Engineer: The target is a HEPN domain-containing protein from Dictyobacter aurantiacus: MDDASSESLLFHSSSLYGNVVLNFQPSAMSELGVYARAFHNAGQKLADAMFSLPSYHDVDACPIVFLYRHSLELYLKAIVYEGCKIERLDNENHPFPNYLLTQHKLSQFVGDVRKIFNNVGCIWETETEEMRTFDDFVRFVKEFDSVDEGSYTFRYPVKKDAQASVPPHFIFHVPAFCQHMDALLETLDAALTDIQLVYNQRFEIMCDQRPGEMG

The starting minibinder has 68 residues: MSLSSNNEETQNLVFRKLYRKAMKLKRKGASKDEIMKAVDELMEKYKDVVSPDVLALHRQQIEEALDS

Computed backbone of the complex, before any changes:
């Protein structure tokens, strides 16, 4: 390590309160759910702040939508990852999809998520009539992709071809967006946790059936 | 050590389910009594996954979090 105390302006520890420790070992992929929750919480805080004042700037909705969308993407990836871990208990060679590292299109994940739900026995349970079934969720994801397929629409006012990222006079109700997204993300968080519980229970059963487990 | 009660990761996952349910209801404006009733109902799903002592501790921790 170079003479870090004099060269690291942004990423250094201090004797003062406020240090953060990030440690993603041994598996960084296991942190997808933690990230998803953090981004959802951040979106909720920004939405609360936006509407706590007597007026607001329309563009402040863009980072809110970005944080919610990012949380959704991370939850879907986390579910696929954790579901693949369960499959690997039965088949050590079951692959993890390469797209977990590269893909941002939300509709790309829904097929694998459905497969995981079926394989694990996870039931789609939501509090809203708008997303009562898994097929309703699929339609919601396609709607989101129609607006923000590449995860750029709410981070940049232009697309890569220099056209505006949204259609002219694009209008939406931010509180309604947040209400529906909160319900969806809470449903996905509950499902992810159930999938993780299934993994732990099956792993414990497998270990109890093997010689040398616990001695 | 019992099979159901010794897995700290499983205990932590169950706590997160209960805690997230409670905080969701708090955000929606539910009263503490309404929240704890919903938590108690959800705990029934996990009575065979973690021990009653762990669930009681989880419940106490959530109730204390609602008071802060």
């Amino acid at each position: 390590m170079d003479d870090a105390s004099s060269e690291s302006l942004l990423f250094h520890s201090s004797s003062l309160y406020g240090n953060v420790v990030l440690n993603f070992q041994p598996s960084a992929m296991s942190e997808l759910g933690v990230y998803a929750r953090a981004f959802h919480n951040a979106g909720q805080k920004l939405a609360d702040a936006m509407f706590s004042l007597p007026s607001y700037h329309d563009v402040d909705a863009c980072p809110i939508v970005f944080l919610y969308r990012h949380s959704l993407e991370l939850y879907l990836k986390a579910i696929v990852y954790e579901g693949c871990k369960i499959e690997r208990l039965d088949n050590e060679n079951h692959p993890f999809p390469n797209y977990l590292l590269t893909q941002h299109k939300l509709s790309q994940f829904v097929g694998d998520v459905r497969k995981i739900f079926n394989n694990v026995g996870c039931i789609w349970e939501t509090e809203t009539e708008e997303m009562r079934t898994f097929d309703d969720f699929v339609r919601f994801v396609k709607e989101f992709d129609s607006v923000d397929e590449g995860s750029y629409t709410f981070r940049y006012p232009v697309k890569k071809d220099a056209q505006a990222s949204v259609p002219p006079h694009f209008i939406f109700h931010v509180p309604a967006f947040c209400q529906h997204m909160d319900a969806l993300l809470e449903t996905l968080d509950a499902a992810l946790t159930d999938i993780q519980l299934v993994y732990n229970q099956r792993f414990e059963i497998m270990c109890d059936q093997r010689p040398g487990e616990m001695g | 050590m019992s099979l159901s009660s010794n897995n700290e990761e499983t205990q932590n996952l169950v706590f997160r389910k209960l805690y997230r349910k409670a905080m969701k209801l708090k955000r929606k404006g539910a009263s503490k009594d309404e929240i704890m009733k919903a938590v108690d109902e959800l705990m029934e799903k996990y009575k065979d996954v973690v021990s009653p002592d762990v669930l009681a501790l989880h419940r106490q921790q959530i109730e204390e979090a609602l008071d802060s």

Where is the site?

Analyst: On a largely helical surface, including target residues Arg37 to Asp48, Asp182 to Glu204, and loop residue Glu127. All structures and binding changes here are computed, not measured. The starting binder, our baseline, has no reliable pose, so its residues have no assignable contacts.

Engineer: Edits always refer to the binder. How do E9R and R27E, charge reversals in helix 1, rate?

Analyst: Most likely neutral. The pose stays uncertain, and the baseline stands.

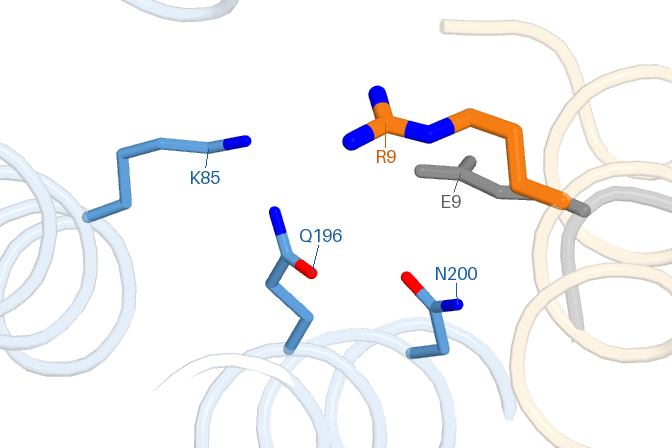
E9R near target Lys85, Gln196 and Asn200, with old side chains gray, new ones orange and target residues blue. The close-ups each come from a single predicted structure, whose polar contacts are dashed; a bond that most other predictions lack is treated as absent in the text.

Engineer: Do K17L and K21R, in the same helix, help or hurt?

Analyst: Neither; predicted binding is about the same, still without a dependable pose.

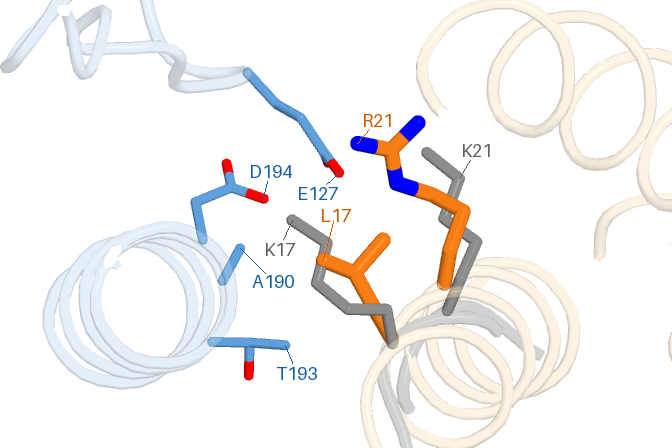
K17L and K21R with target Glu127, Ala190, Thr193 and Asp194.

Engineer: R16I, K24Y and, in helix 2, K45E remove positive charges. Gain or loss?

Analyst: Likely a loss of affinity. No trustworthy contacts explain it.

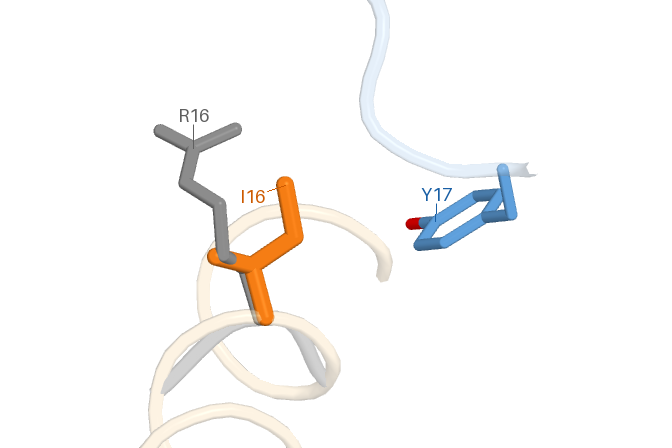
R16I near target Tyr17, with the old binder overlaid on the new pose.

Engineer: Which way do L13S and V14K move predicted affinity?

Analyst: Downward. Losing hydrophobic side chains may matter, but the placement remains unresolved.

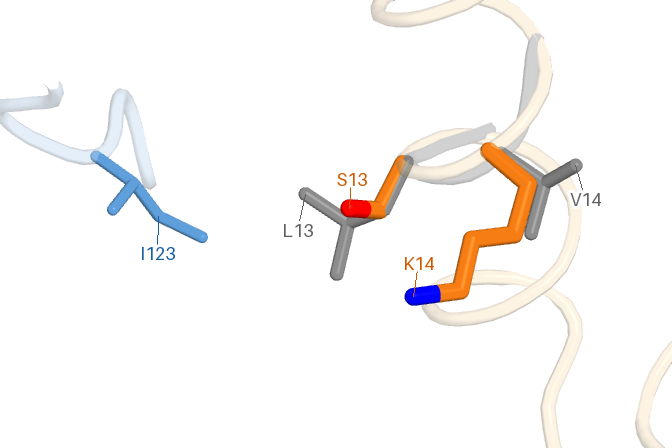
L13S and V14K near target Ile123, with the old binder overlaid on the new pose.

Engineer: Are L13I and K24R predicted to beat the baseline?

Analyst: No, binding comes out weaker. Both edits are conservative, and no reliable pose shows why.

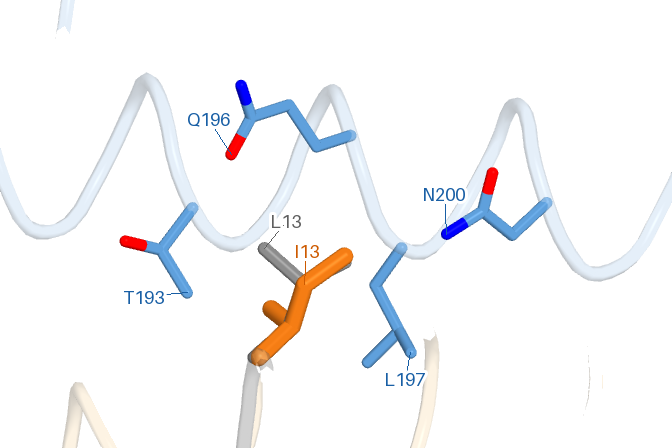
L13I with target Thr193, Gln196, Leu197 and Asn200.

Engineer: How does L13I rate with R20S, K24Q and K45F?

Analyst: Harmful, most likely, again without a settled pose. Isoleucine's β-branching suits helices less than leucine does, but L13I never appears alone.

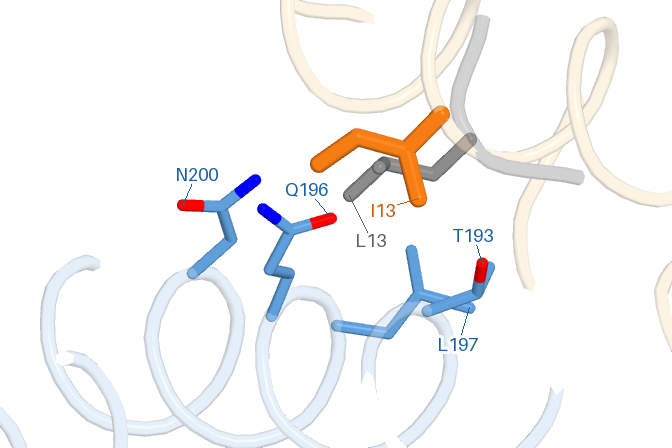
L13I beside target Thr193, Gln196, Leu197 and Asn200.

Engineer: Are E9M, R20K and K45I an improvement or a liability?

Analyst: Neither, by prediction, so the baseline stays. Contacts do emerge: binder Lys20 forms a salt bridge with target Asp189, Met9 grazes target Asn200, and Ile45 has no steady partner.

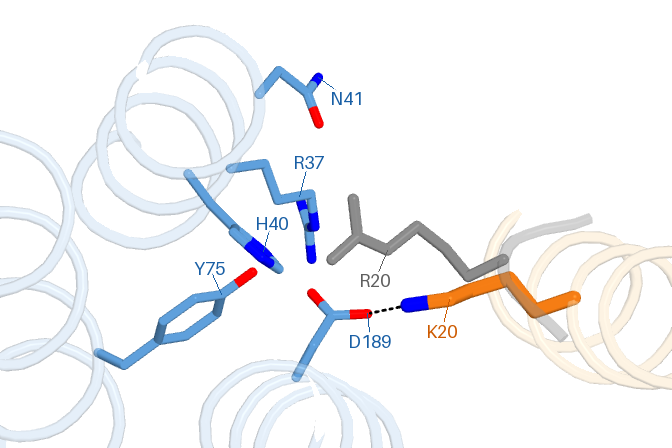
R20K with target Arg37, His40, Asn41, Tyr75 and Asp189.

Engineer: Would L13F and K17G gain or lose affinity?

Analyst: Probably lose it. The pose is unreliable, though glycine could destabilize helix 1.

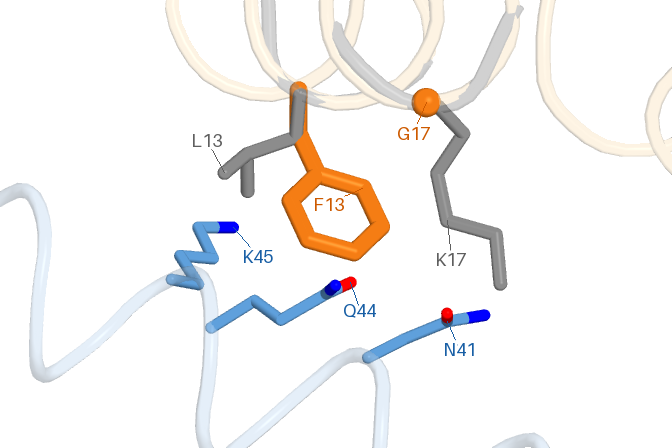
L13F and K17G near target Asn41, Gln44 and Lys45, with the old binder overlaid on the new pose.

Engineer: Where do N6I and R20Q, both in helix 1, take predicted affinity?

Analyst: Upward, and this design becomes the baseline. Binder Ile6 rests against target Asn200 and Phe203, while Gln20 hydrogen-bonds to target Asp189. A hydrophobic side chain on that aromatic ring plausibly anchors the helix, though neither edit is isolated.

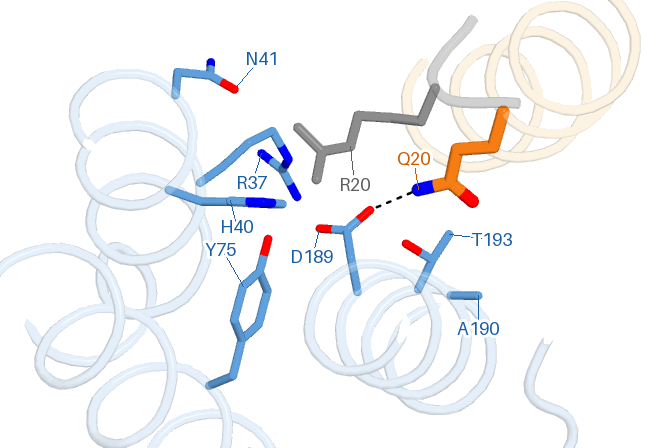
R20Q with target Arg37, His40, Asn41 and Asp189.

Engineer: Now S5P, K17R, Q20R and D53E. Binder Ser5 and Asp53 lack steady contacts. Lys17 bonds to the target's Ala190 backbone, touches Thr193 and pairs with Asp194; Gln20 holds Asp189. Stronger than the baseline?

Analyst: Yes, predicted stronger, and all four carry forward. The restored Arg20 lies along target Arg37 and Asp189, forming a salt bridge with the latter. Arg17 leans on Ala190, while Pro5 and Glu53 engage nothing steadily.

Elsewhere, binder Thr10 and Val14 gain target Leu197, and Lys21 pairs with Glu127. Binder Leu3 leaves target Glu204 and Cys207, and Leu13 leaves Thr193. The gain may reflect the whole helix reseating.

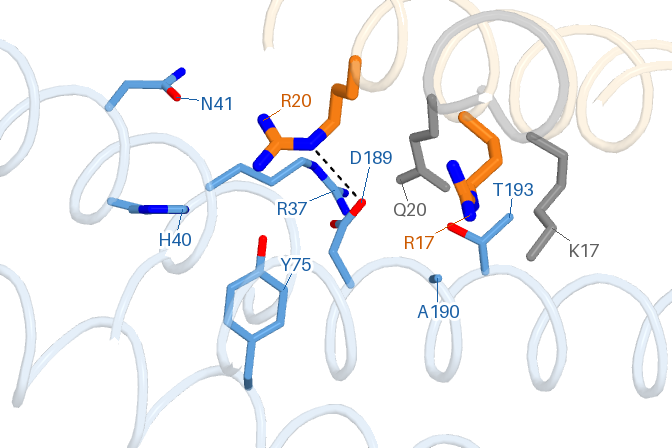
Q20R and K17R with target Arg37, Asp189, Ala190 and Thr193.

Engineer: Binder Glu9 brushes target Asn200, and Lys24 forms salt bridges with Glu127 and Glu186. How do E9D and K24F rate?

Analyst: Beneficial, most likely, and both join the baseline. The shorter Asp9 hydrogen-bonds to Asn200. Phe24 gives up the salt bridges and lies across target Asp182, Ala183 and Glu186. Exposed salt bridges often contribute little, so covering alanine and the acids' carbon stems may be worth more. The earlier design containing K24Y fares worse, but has different companion edits and no clear pose.

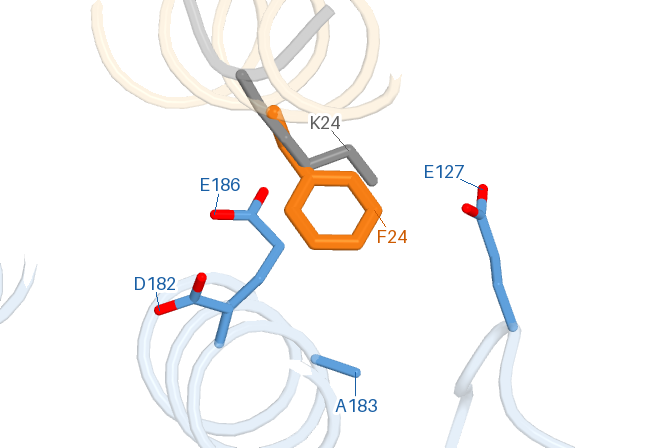
K24F with target Glu127, Asp182, Ala183 and Glu186.

Engineer: Binder Arg17 now pairs with target Glu186 and covers Ala190 and Thr193; Lys21 pairs with Glu127. Do R17A and K21R help or hurt?

Analyst: They're a predicted liability. Arg21 keeps the Glu127 bridge, but Ala17 only skims Thr193, and binder Arg20 parts from target Arg37. Losing position 17's reach and charge is the likelier cause. The baseline holds.

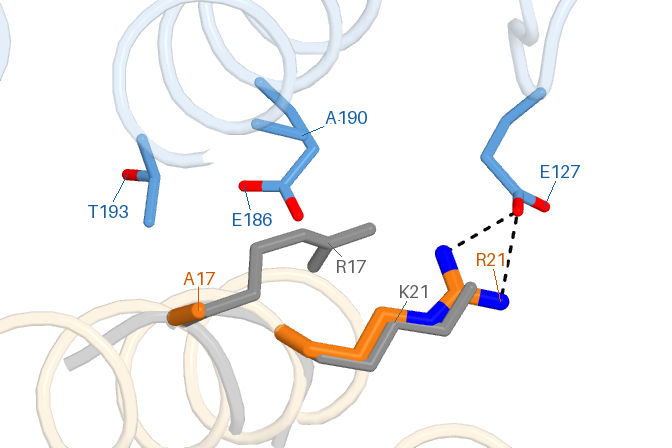
R17A and K21R with target Glu127, Glu186, Ala190 and Thr193.

Engineer: Take L13K, V14I, K21R and L25Y. Binder Leu13 nestles against target Thr193, Gln196 and Leu197, and Val14 against Leu197. Lys21 pairs with Glu127, which Leu25 grazes. Gain or loss?

Analyst: Likely a large loss, and the pose becomes uncertain. Lysine at 13 would put charge against a hydrophobic patch, although the other edits may contribute.

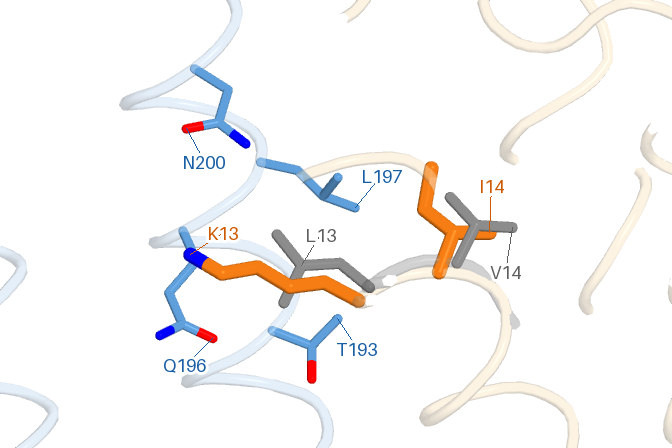
L13K and V14I overlaid on the earlier pose, with target Thr193, Gln196, Leu197 and Asn200.

Engineer: Consider N7L, T10E, R17Q and R27I. Binder Asn7 brushes target Glu204, and Thr10 touches Leu197 and hydrogen-bonds to Asn200. Arg17 pairs with Glu186, while Arg27 rests on Gln44 and bridges Asp48 and Asp182. Which way does predicted affinity go?

Analyst: Sharply downward, with no dependable pose left. Removing arginines and adding glutamate probably suits this acidic surface poorly, but no single edit can be blamed.

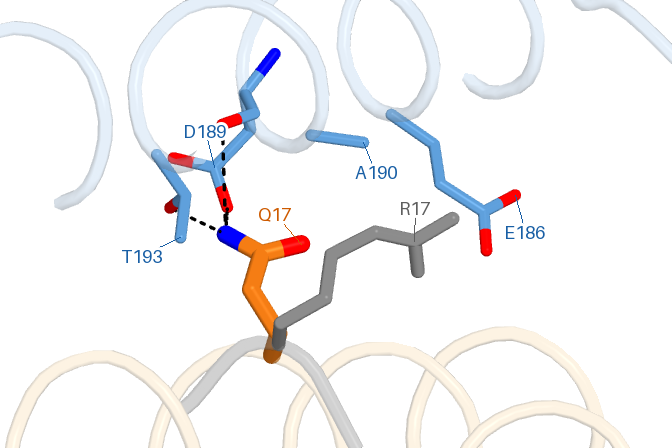
R17Q with target Glu186, Asp189, Ala190 and Thr193.

Engineer: Binder Ile6 contacts target Asn200, Phe203 and Glu204. Arg20 pairs with Glu186 and Asp189, despite lying against positively charged Arg37. Are I6N and R20Y expected to beat the baseline?

Analyst: No, predicted binding is far weaker. Asn6 retains only Phe203. Tyr20 sits against Arg37 and Asp189 and hydrogen-bonds to His40, but cannot form salt bridges. Since uncharged Gln20 works alongside Ile6, losing isoleucine may matter as well as losing charge.

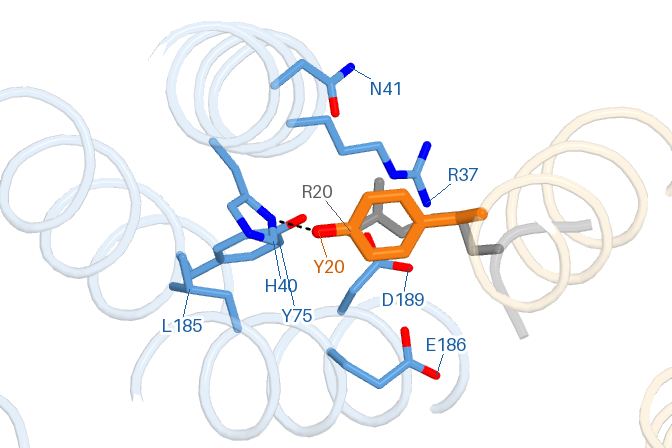
R20Y with target Arg37, His40, Glu186 and Asp189.

Engineer: How do T10N, K21R and A30K rate? Binder Thr10 contacts target Leu197 and Asn200, Lys21 pairs with Glu127, and loop residue Ala30 has no steady partner.

Analyst: Beneficial, most likely, and all three are kept. Asn10 preserves threonine's contacts, and Lys30 finds no partner. Arg21 bridges both Glu127 and Glu186, as its broad guanidinium group allows. Binder Arg20 gains hydrogen bonds to target His40 and Asn41, losing its packing against Asp189 but keeping that salt bridge. This richer polar network may explain the gain, though K21R also appears in neutral and weaker designs.

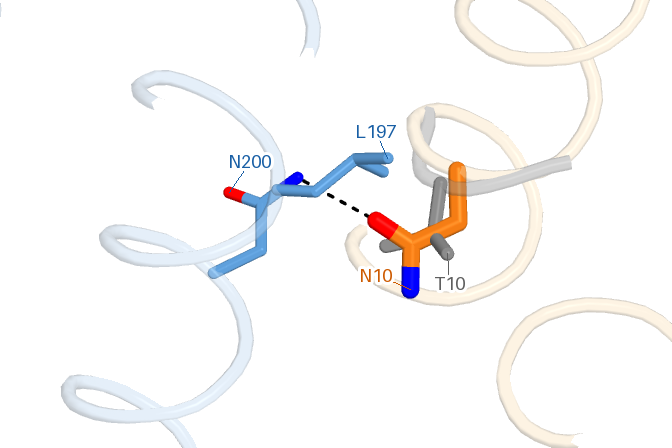
T10N with target Leu197 and Asn200.

Engineer: Which design is best overall?

Analyst: That one, with a confident interface and far better predicted binding than the start: MSLSPINEDNQNLVFRRLYRRAMFLKRKGKSKDEIMKAVDELMEKYKDVVSPEVLALHRQQIEEALDS

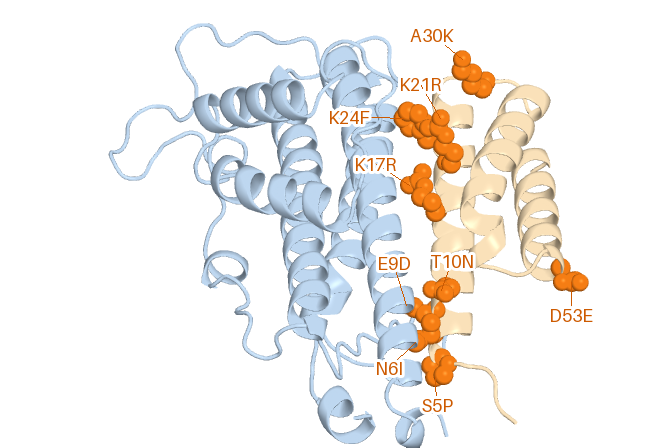
The final complex, with the target pale blue, the binder pale orange and changed side chains as orange spheres.

Engineer: What does this target want from a binder?

Analyst: The predictions favor a helix that is hydrophobic toward one end and basic toward the other. Binder Ile6 meets target Phe203, while Leu13 and Val14 cover Leu197, helped by Tyr46 from helix 2. Short polar side chains at binder positions 9 and 10 hydrogen-bond to target Asn200.

Binder arginines at 17, 20 and 21 engage target Glu186, Asp189 and Glu127, and Arg27 reaches Asp48 and Asp182. Among them, Phe24 covers target Ala183. Binder Lys28 and Lys45 add salt bridges to target Glu127 and Asp194.

The predictions argue against replacing binder Leu13, making position 6 polar, shortening Arg17, or shedding positive charge opposite the target's acids. Because every design combines edits, these preferences remain inferences.